# Substitutions in a nanobody against an Alpha/beta superfamily hydrolase

The target is an Alpha/beta superfamily hydrolase from Amycolatopsis methanolica; the sequence shown may be one domain of it.

Target sequence: MRLTLDGTPIDYQERGDGPPLLLLPGGAGHADIFDGLAAHLADHYRVAAMSSRLVSARQNGDQHPRVYAEDALGLIDALFDEPPAVFGFSAGAITTLDLLARHPERVRLAVVHEPPVAWTKRRG

Starting nanobody, the binder, numbered sequentially along the chain: QVQLVESGGGLVQAGGSLRLACIASGRTSDIKAMAWFRQAPGKEREFVAAIILESGRTYYGESVKGRFTISRDNAKNTVYLQMNRLKPEDTAVYFCAAGRSPLGLVNPRRFGDFWGQGTQVTVSS

In silico complex, binder last:
């Protein structure tokens, strides 16, 4: 599935019913890394797995975490009528933390897994 | 209490253009977002485009991206849908919806505190 947010195409997959849950991928940016996890969670949750703009957009190279967080915020507002839980893996963990820091009211619960240590070094 | 009135529908040949307008009246200060949905015969109501009135942030469905443009004139309480390069698959009744919240804006079962009556768009081959 795809939405265009302010001119940027964003791909996502959605399945299940129940409390909303957003899954944010690692540096490769593909939501399909969550296919097994989303299938399990869909029994109890309304799961959206988001691909990053690196997958869907023509732009090259990494973006500031704020850019990915604004994409996630736009998808949250479009898809959900209440704040979701957000799970972020690797680069998605950094995106999740940025989203939580800037928009704490838009995230019910944040779970981060393996945020990259080298990410903070490269920003410095 | 908000009333929405759509206009600008009609018959057009494939490749042509139409501009829809949705005028809101009543207690319009409560509206945070406006959206267009469409329904073809025998199909579910489909998200087309939306705009957040305060920020101007826009949303487009995959089937219309690059061909349709949503815009707003807050002074006139009006939202427009410019539809270019129309295809027969765009044939549908187009509905304007408004919400007191922008949340769930792509889902007609969750978004839309107020709805217009719809305007027919027919695209001939």

Every structure and every binding outcome below is computed from predicted models; nothing here was measured.

## 1. G104Y

The parent, meaning the best design so far, is here the starting nanobody. Its G104 sits in CDR3, where its backbone hydrogen-bonds with the backbone of target residues D77 and F80. If the parent acquires the substitution G104Y, which way would predicted binding move?

Result: Downward, most likely. The candidate is predicted to bind worse, and the parent is kept. The model gives no reliable placement for Y104, so its contacts cannot be read. A likely reason is size: glycine has no side chain, and a large aromatic ring may not fit where the loop runs so close to the target.

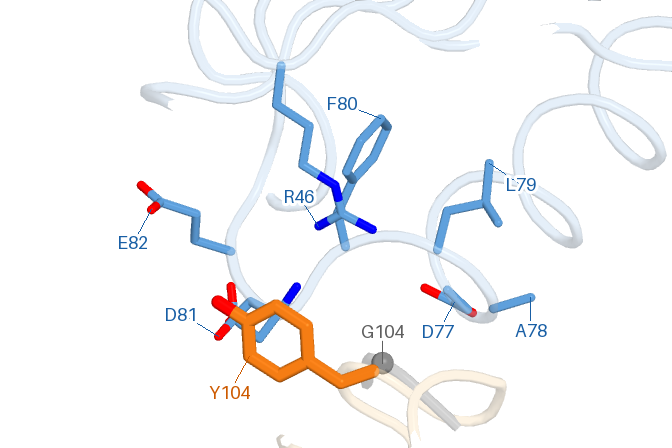
Close-up of G104Y laid onto the earlier design's pose, with the old side chain gray, the new one orange and target residues including D77, F80 and D81 blue. Here and below, any dashes link polar atoms that lie close in one sampled model; the text counts only contacts that most of the models share.

## 2. P102R

P102, also in CDR3, makes only slight contact with the target's D77. Is predicted binding preserved, improved or reduced when P102R is made in the parent?

Result: Improved, according to the prediction, and the candidate becomes the new parent. R102 forms a salt bridge with D77, although it also lies near the target's R106, which carries the same charge. The likely gain is electrostatic: a positive side chain now meets an acidic residue that proline could not engage by charge.

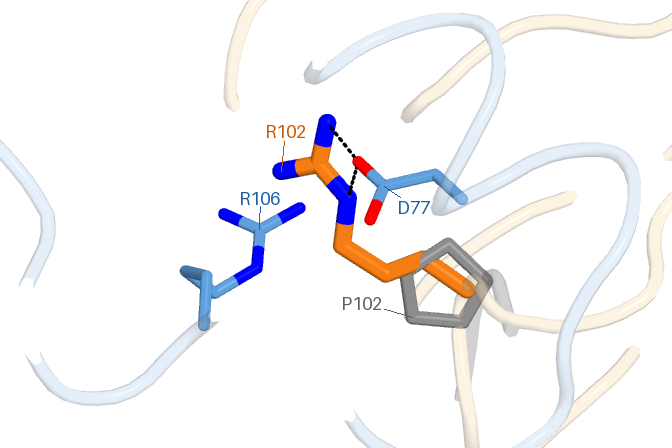
Close-up of P102R with target residues D77 and R106.

## 3. R57E and Y59P

Two CDR2 residues change together. In the parent, R57 lies against the target's D6 and forms a salt bridge with it. Y59 rests on L5 and A78, and its side chain hydrogen-bonds to the backbone of G74. Does the pair R57E and Y59P hurt predicted binding?

Result: Yes, it is predicted to hurt binding severely, and the parent stands. Neither new side chain is placed reliably. Reversing the charge at 57 would put a negative group near acidic D6, and proline lacks tyrosine's aromatic ring and hydroxyl. Either change could plausibly do harm, but this candidate cannot divide the blame.

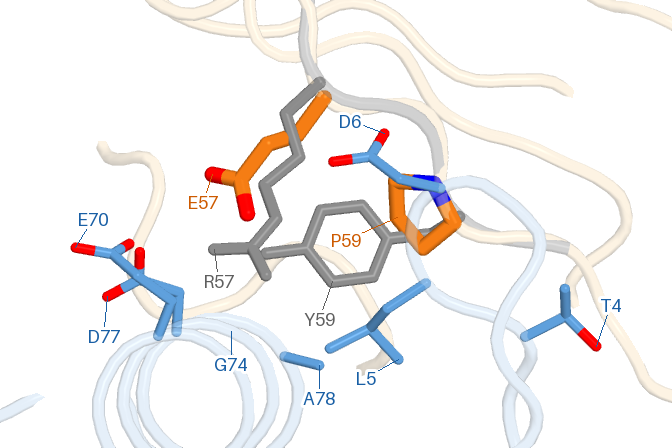
Close-up of R57E and Y59P laid onto the earlier design's pose, with target residues including L5, D6, E70, G74 and A78.

## 4. S29F and R102P

S29, in CDR1, has no steady contact with the target. R102, in CDR3, holds the salt bridge to D77 and sits near R106. If the parent acquires both S29F and R102P, where would predicted binding go?

Result: Downward, most likely. The candidate is predicted to be worse and is not carried forward. F29 finds no steady contact either, while P102 returns to a faint touch on D77. Losing the charge pair is the more visible change, though the two substitutions were made together and their effects remain mixed.

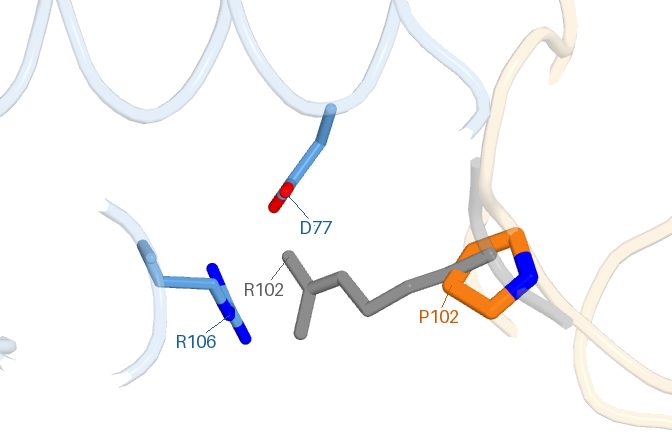
Close-up of R102P with target residues D77 and R106.

## 5. L103G and V106I

Both positions are in CDR3. L103 lies against the target's D77 and D81. V106 nestles against L3, A78 and L79, while its backbone hydrogen-bonds with that of A78. With L103G and V106I introduced together, is predicted binding preserved, improved or reduced?

Result: Improved, by the model's estimate, and the candidate becomes the parent. G103 keeps only slight contact with D77, F80 and D81, while I106 retains all the contacts of V106. Nearby, R102 now also lies against D77, and L105 gains both a backbone hydrogen bond and side-chain contact there. Isoleucine is a slightly larger greasy side chain than valine, which may suit the nonpolar patch, but the gain belongs to the pair.

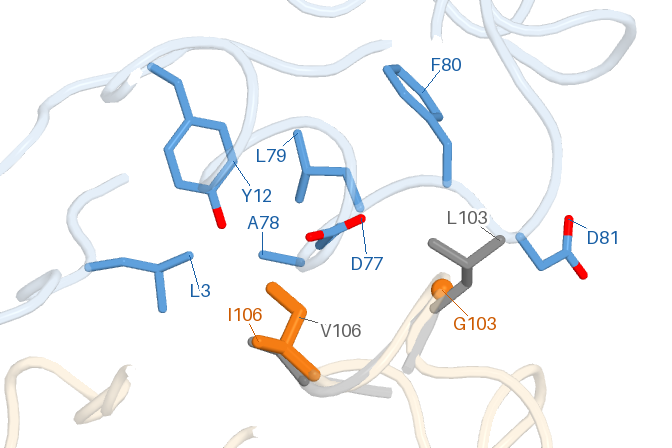
Close-up of L103G and V106I with target residues including L3, D77, A78, L79 and D81.

## 6. Y59E

Y59, in CDR2, contacts the target's L5, G74 and A78, with its side chain hydrogen-bonded to the backbone of G74. Does Y59E hurt predicted binding?

Result: Yes, the predicted loss is large, and the parent is unchanged. E59 has no dependable pose, so its contacts are unknown. The probable problem is polarity: a negatively charged side chain is a poor match for a site lined by L5 and A78.

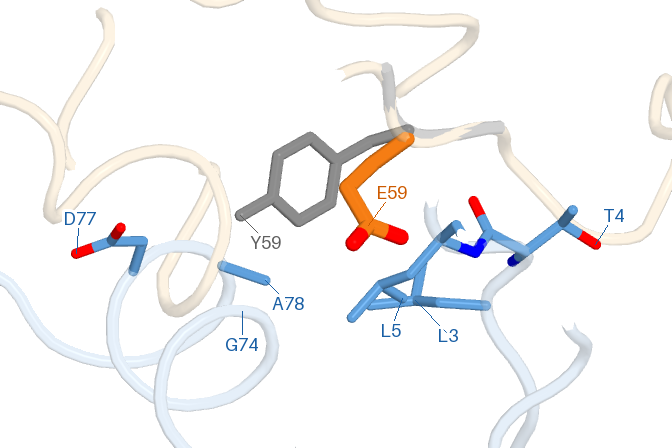
Close-up of Y59E laid onto the earlier design's pose, with target residues including L5, G74 and A78.

## 7. G104S and I106L

This candidate changes CDR3 twice. G104 offers backbone hydrogen bonds to D77 and F80. I106 rests on L3, A78 and L79 and pairs through its backbone with A78. Suppose the parent acquires G104S and I106L: which direction would predicted binding take?

Result: Probably neither; it is expected to stay about level, and the parent is retained. S104 keeps the backbone bonds and adds side-chain hydrogen bonds to D81, including its backbone. L106 keeps L3 and A78 but loses L79. Elsewhere, R57 gains contact with G74 and Y59 with L3, while F47 loses L3 and R110 loses R46. Gains and losses may offset each other, but the pair alone cannot show which substitution matters.

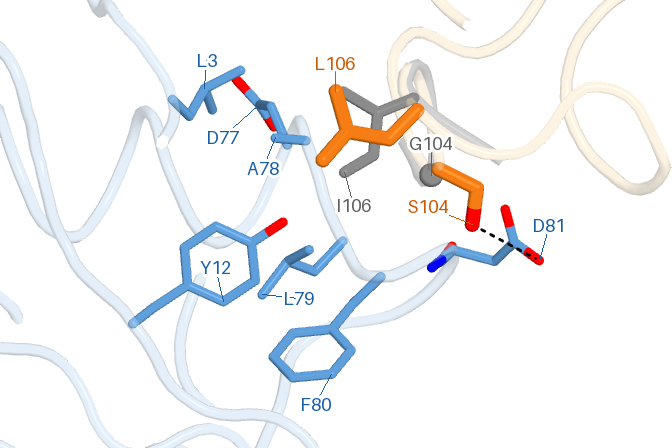
Close-up of G104S and I106L with target residues including L3, D77, A78, L79, F80 and D81.

## 8. G104S

Here the serine is tried alone, in the same parent, where G104 has only its backbone hydrogen bonds to D77 and F80. Is predicted binding preserved, improved or reduced?

Result: Improved, the model suggests, and the candidate becomes the new parent. S104 keeps both backbone bonds, and its side chain adds hydrogen bonds to the backbone of L79 and D81. R110 loses its contact with R46. Serine is small and polar, so it can plausibly add bonds without the bulk of tyrosine. Set beside the previous candidate, this result also suggests that I106L cancelled the benefit of the serine.

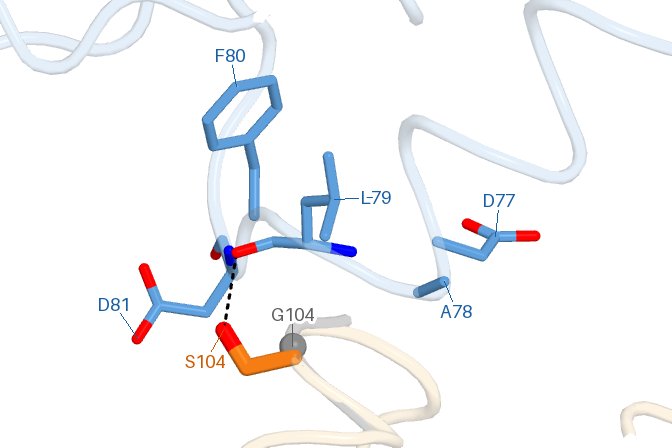
Close-up of G104S with target residues D77, A78, L79, F80 and D81.

## 9. R110H

R110 lies in CDR3. In this parent its only listed contact is an unfavourable one, closeness to the target's R46, which is also positive; in the starting design it also had a salt bridge with D81. Does R110H hurt predicted binding?

Result: Yes, it is predicted to weaken binding, and the parent remains. H110 just grazes D81. The parent's contacts do not explain the loss, since a like-charge neighbour has been relieved. One possibility is that arginine's dependable positive charge still helps beside acidic D81.

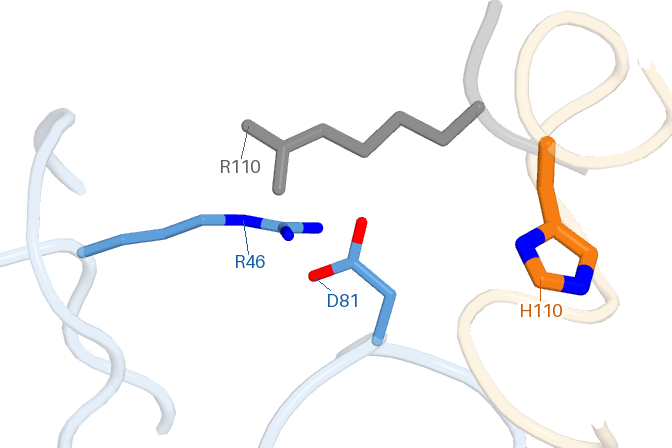
Close-up of R110H with target residues R46 and D81.

## 10. Y59L

Y59 again touches L5, G74 and A78 and hydrogen-bonds through its side chain to the backbone of G74. Were the parent to acquire Y59L, which way would predicted binding shift?

Result: Probably nowhere; it is expected to stay flat, and the parent is kept. L59 still covers L5 and A78 but gives up G74 and the hydrogen bond. Leucine is nonpolar, so keeping the greasy contacts may make up for the lost polar one.

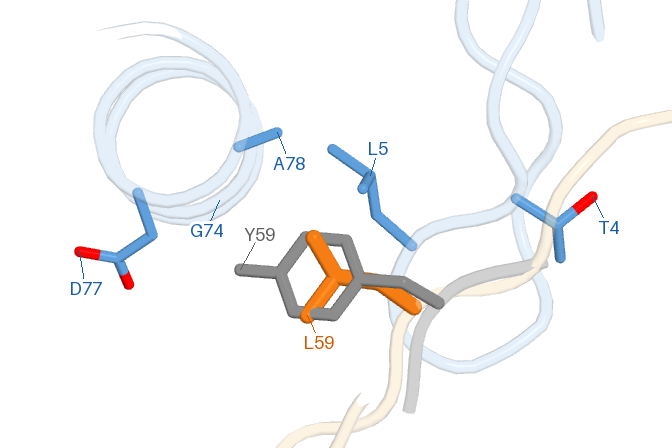
Close-up of Y59L with target residues including L5, G74 and A78.

## 11. I106E and N107W

I106 sits against L3, A78 and L79, with its backbone bonded to that of A78. Its CDR3 neighbour N107 has only a marginal contact with R46. With I106E and N107W made together, is predicted binding preserved, improved or reduced?

Result: Reduced, and by a wide margin in the prediction; the parent stays. Neither new side chain has a trustworthy position. Placing a negative charge among L3, A78 and L79 is a likely cause, though the tryptophan's share cannot be separated here.

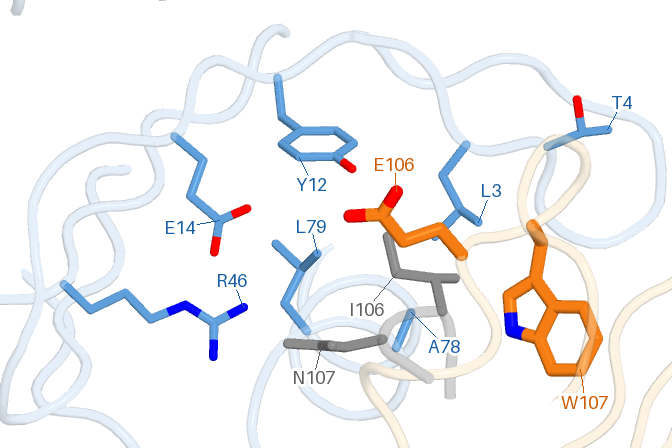
Close-up of I106E and N107W with target residues including L3, R46, A78 and L79.

## 12. S55G and Y59V

Both positions are in CDR2. S55 has no steady contact with the target, whereas Y59 touches L5, G74 and A78 and hydrogen-bonds to the backbone of G74. Does the pair S55G and Y59V hurt predicted binding?

Result: No, it is predicted to help, and the candidate becomes the parent. G55 still makes no steady contact. V59 shifts to L3 and L5. R57 gains contact with L73 and a salt bridge with D77, and L105 gains contact with A78. Valine's small nonpolar side chain suits L3 and L5, but the benefit cannot be assigned to either substitution alone.

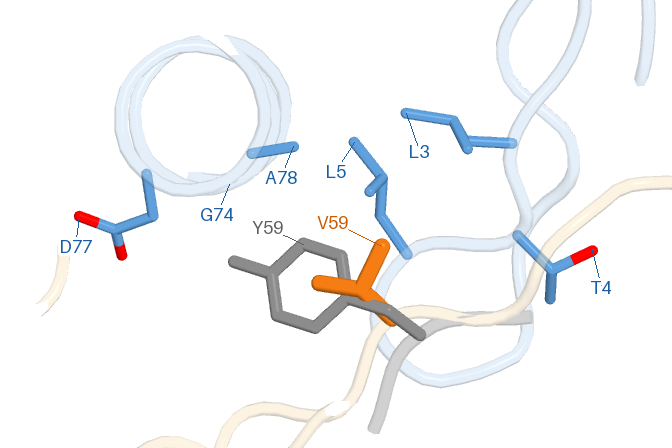
Close-up of Y59V with target residues including L3, L5, G74 and A78.

## 13. I106Q

I106 still lies against L3, A78 and L79 and keeps its backbone bond with A78. If the parent acquires I106Q alone, in which direction would predicted binding move?

Result: Downward, most likely, and far. The parent is retained. Q106 keeps L3 and the backbone bond but loses side-chain contact with A78 and L79, and F47 loses L3. Glutamine is uncharged, so polarity by itself appears unwelcome in this nonpolar patch.

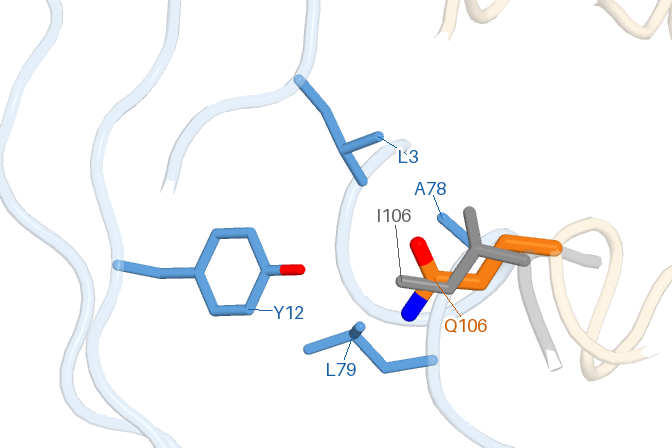
Close-up of I106Q with target residues L3, Y12, A78 and L79.

## 14. R57F and L105K

R57, in CDR2, contacts D6, L73 and G74, forms salt bridges with D6, E70 and D77, and hydrogen-bonds through its side chain to the backbone of E70. L105, in CDR3, rests on D77 and A78 and shares backbone hydrogen bonds with both. Is predicted binding preserved, improved or reduced by R57F with L105K?

Result: Reduced, with a large predicted loss, so the parent holds. F57 touches L5, D6 and G74 but has no charge to offer. K105 keeps the backbone bond with A78 and reaches the backbone of D77 with its side chain, yet loses its packing there. Losing three salt bridges is a probable contributor; the lysine's part is unresolved.

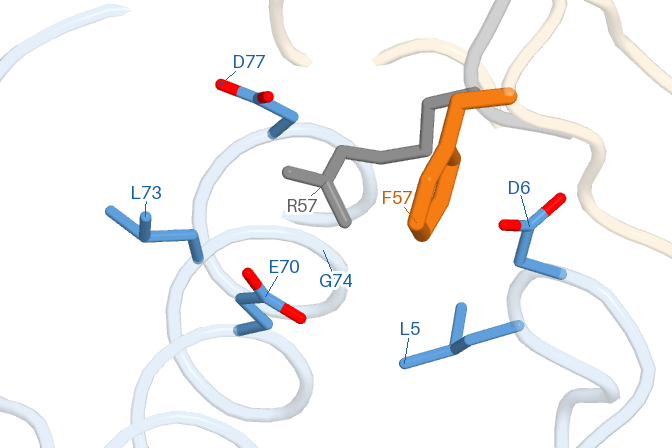
Close-up of R57F with target residues L5, D6, E70, L73, G74 and D77.

## 15. R102P

R102 lies against D77, forms a salt bridge with it and sits near R106. Does R102P, now made alone, hurt predicted binding?

Result: Yes, it is predicted to make binding worse, and the parent is kept. P102 has only a trace of contact with D77, and F47 loses L3. With no second substitution to confuse matters, the loss supports the value of a positive charge opposite D77, even with R106 nearby.

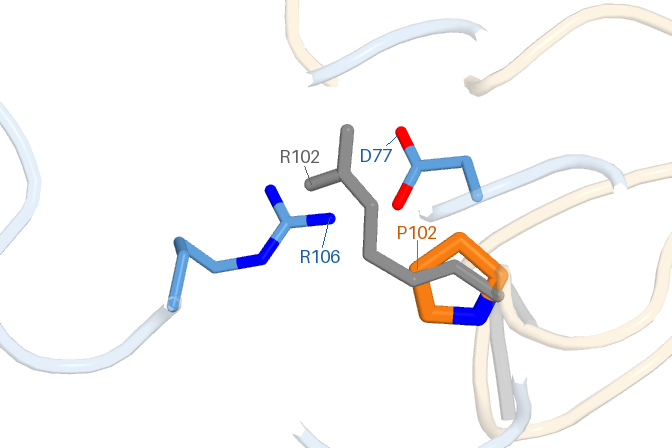
Close-up of R102P with target residues D77 and R106.

## The best design

The best design overall is the parent from trial 12, which carries S55G, Y59V, P102R, L103G, G104S and V106I. It is predicted to bind far better than the starting nanobody.

Final nanobody: QVQLVESGGGLVQAGGSLRLACIASGRTSDIKAMAWFRQAPGKEREFVAAIILEGGRTVYGESVKGRFTISRDNAKNTVYLQMNRLKPEDTAVYFCAAGRSRGSLINPRRFGDFWGQGTQVTVSS

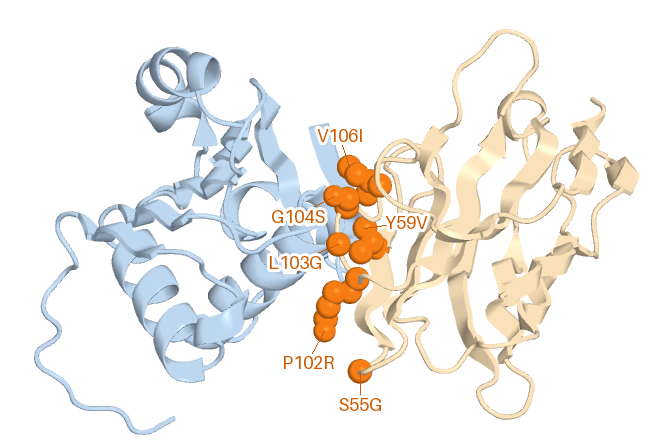
The whole final complex, with the target pale blue, the binder pale orange and the side chains that differ from the start shown as orange spheres.

## What this target wants from a binder

The predictions favor a binder that matches two features of the target: a nonpolar patch around L3, L5, A78 and L79, and acidic residues D6, E70, D77 and D81.

Binder position 106 calls for a nonpolar side chain. Isoleucine serves best among those tried, leucine appears somewhat poorer, and glutamine is strongly disfavored; glutamate also fails, though alongside N107W. Position 59 tolerates tyrosine or leucine equally and accepts valine in a winning pair, while glutamate is strongly disfavored.

Position 102 favors arginine over proline, the clearest case for charge pairing with D77. Arginine also looks valuable at 57, but both replacements there came with a second substitution. At 110, arginine is preferred to histidine, for reasons the contacts leave unclear.

Position 104 wants something small: serine improves on glycine, and tyrosine is worse. Glycine at 103 and at 55 is supported only as part of successful pairs. The backbone bonds of T58 and Y60 to D6 and T4 persist in the final design, but neither position was varied.

The things to avoid are polar or negative side chains against the nonpolar patch, bulk at 104, and the loss of positive charge facing the acidic residues.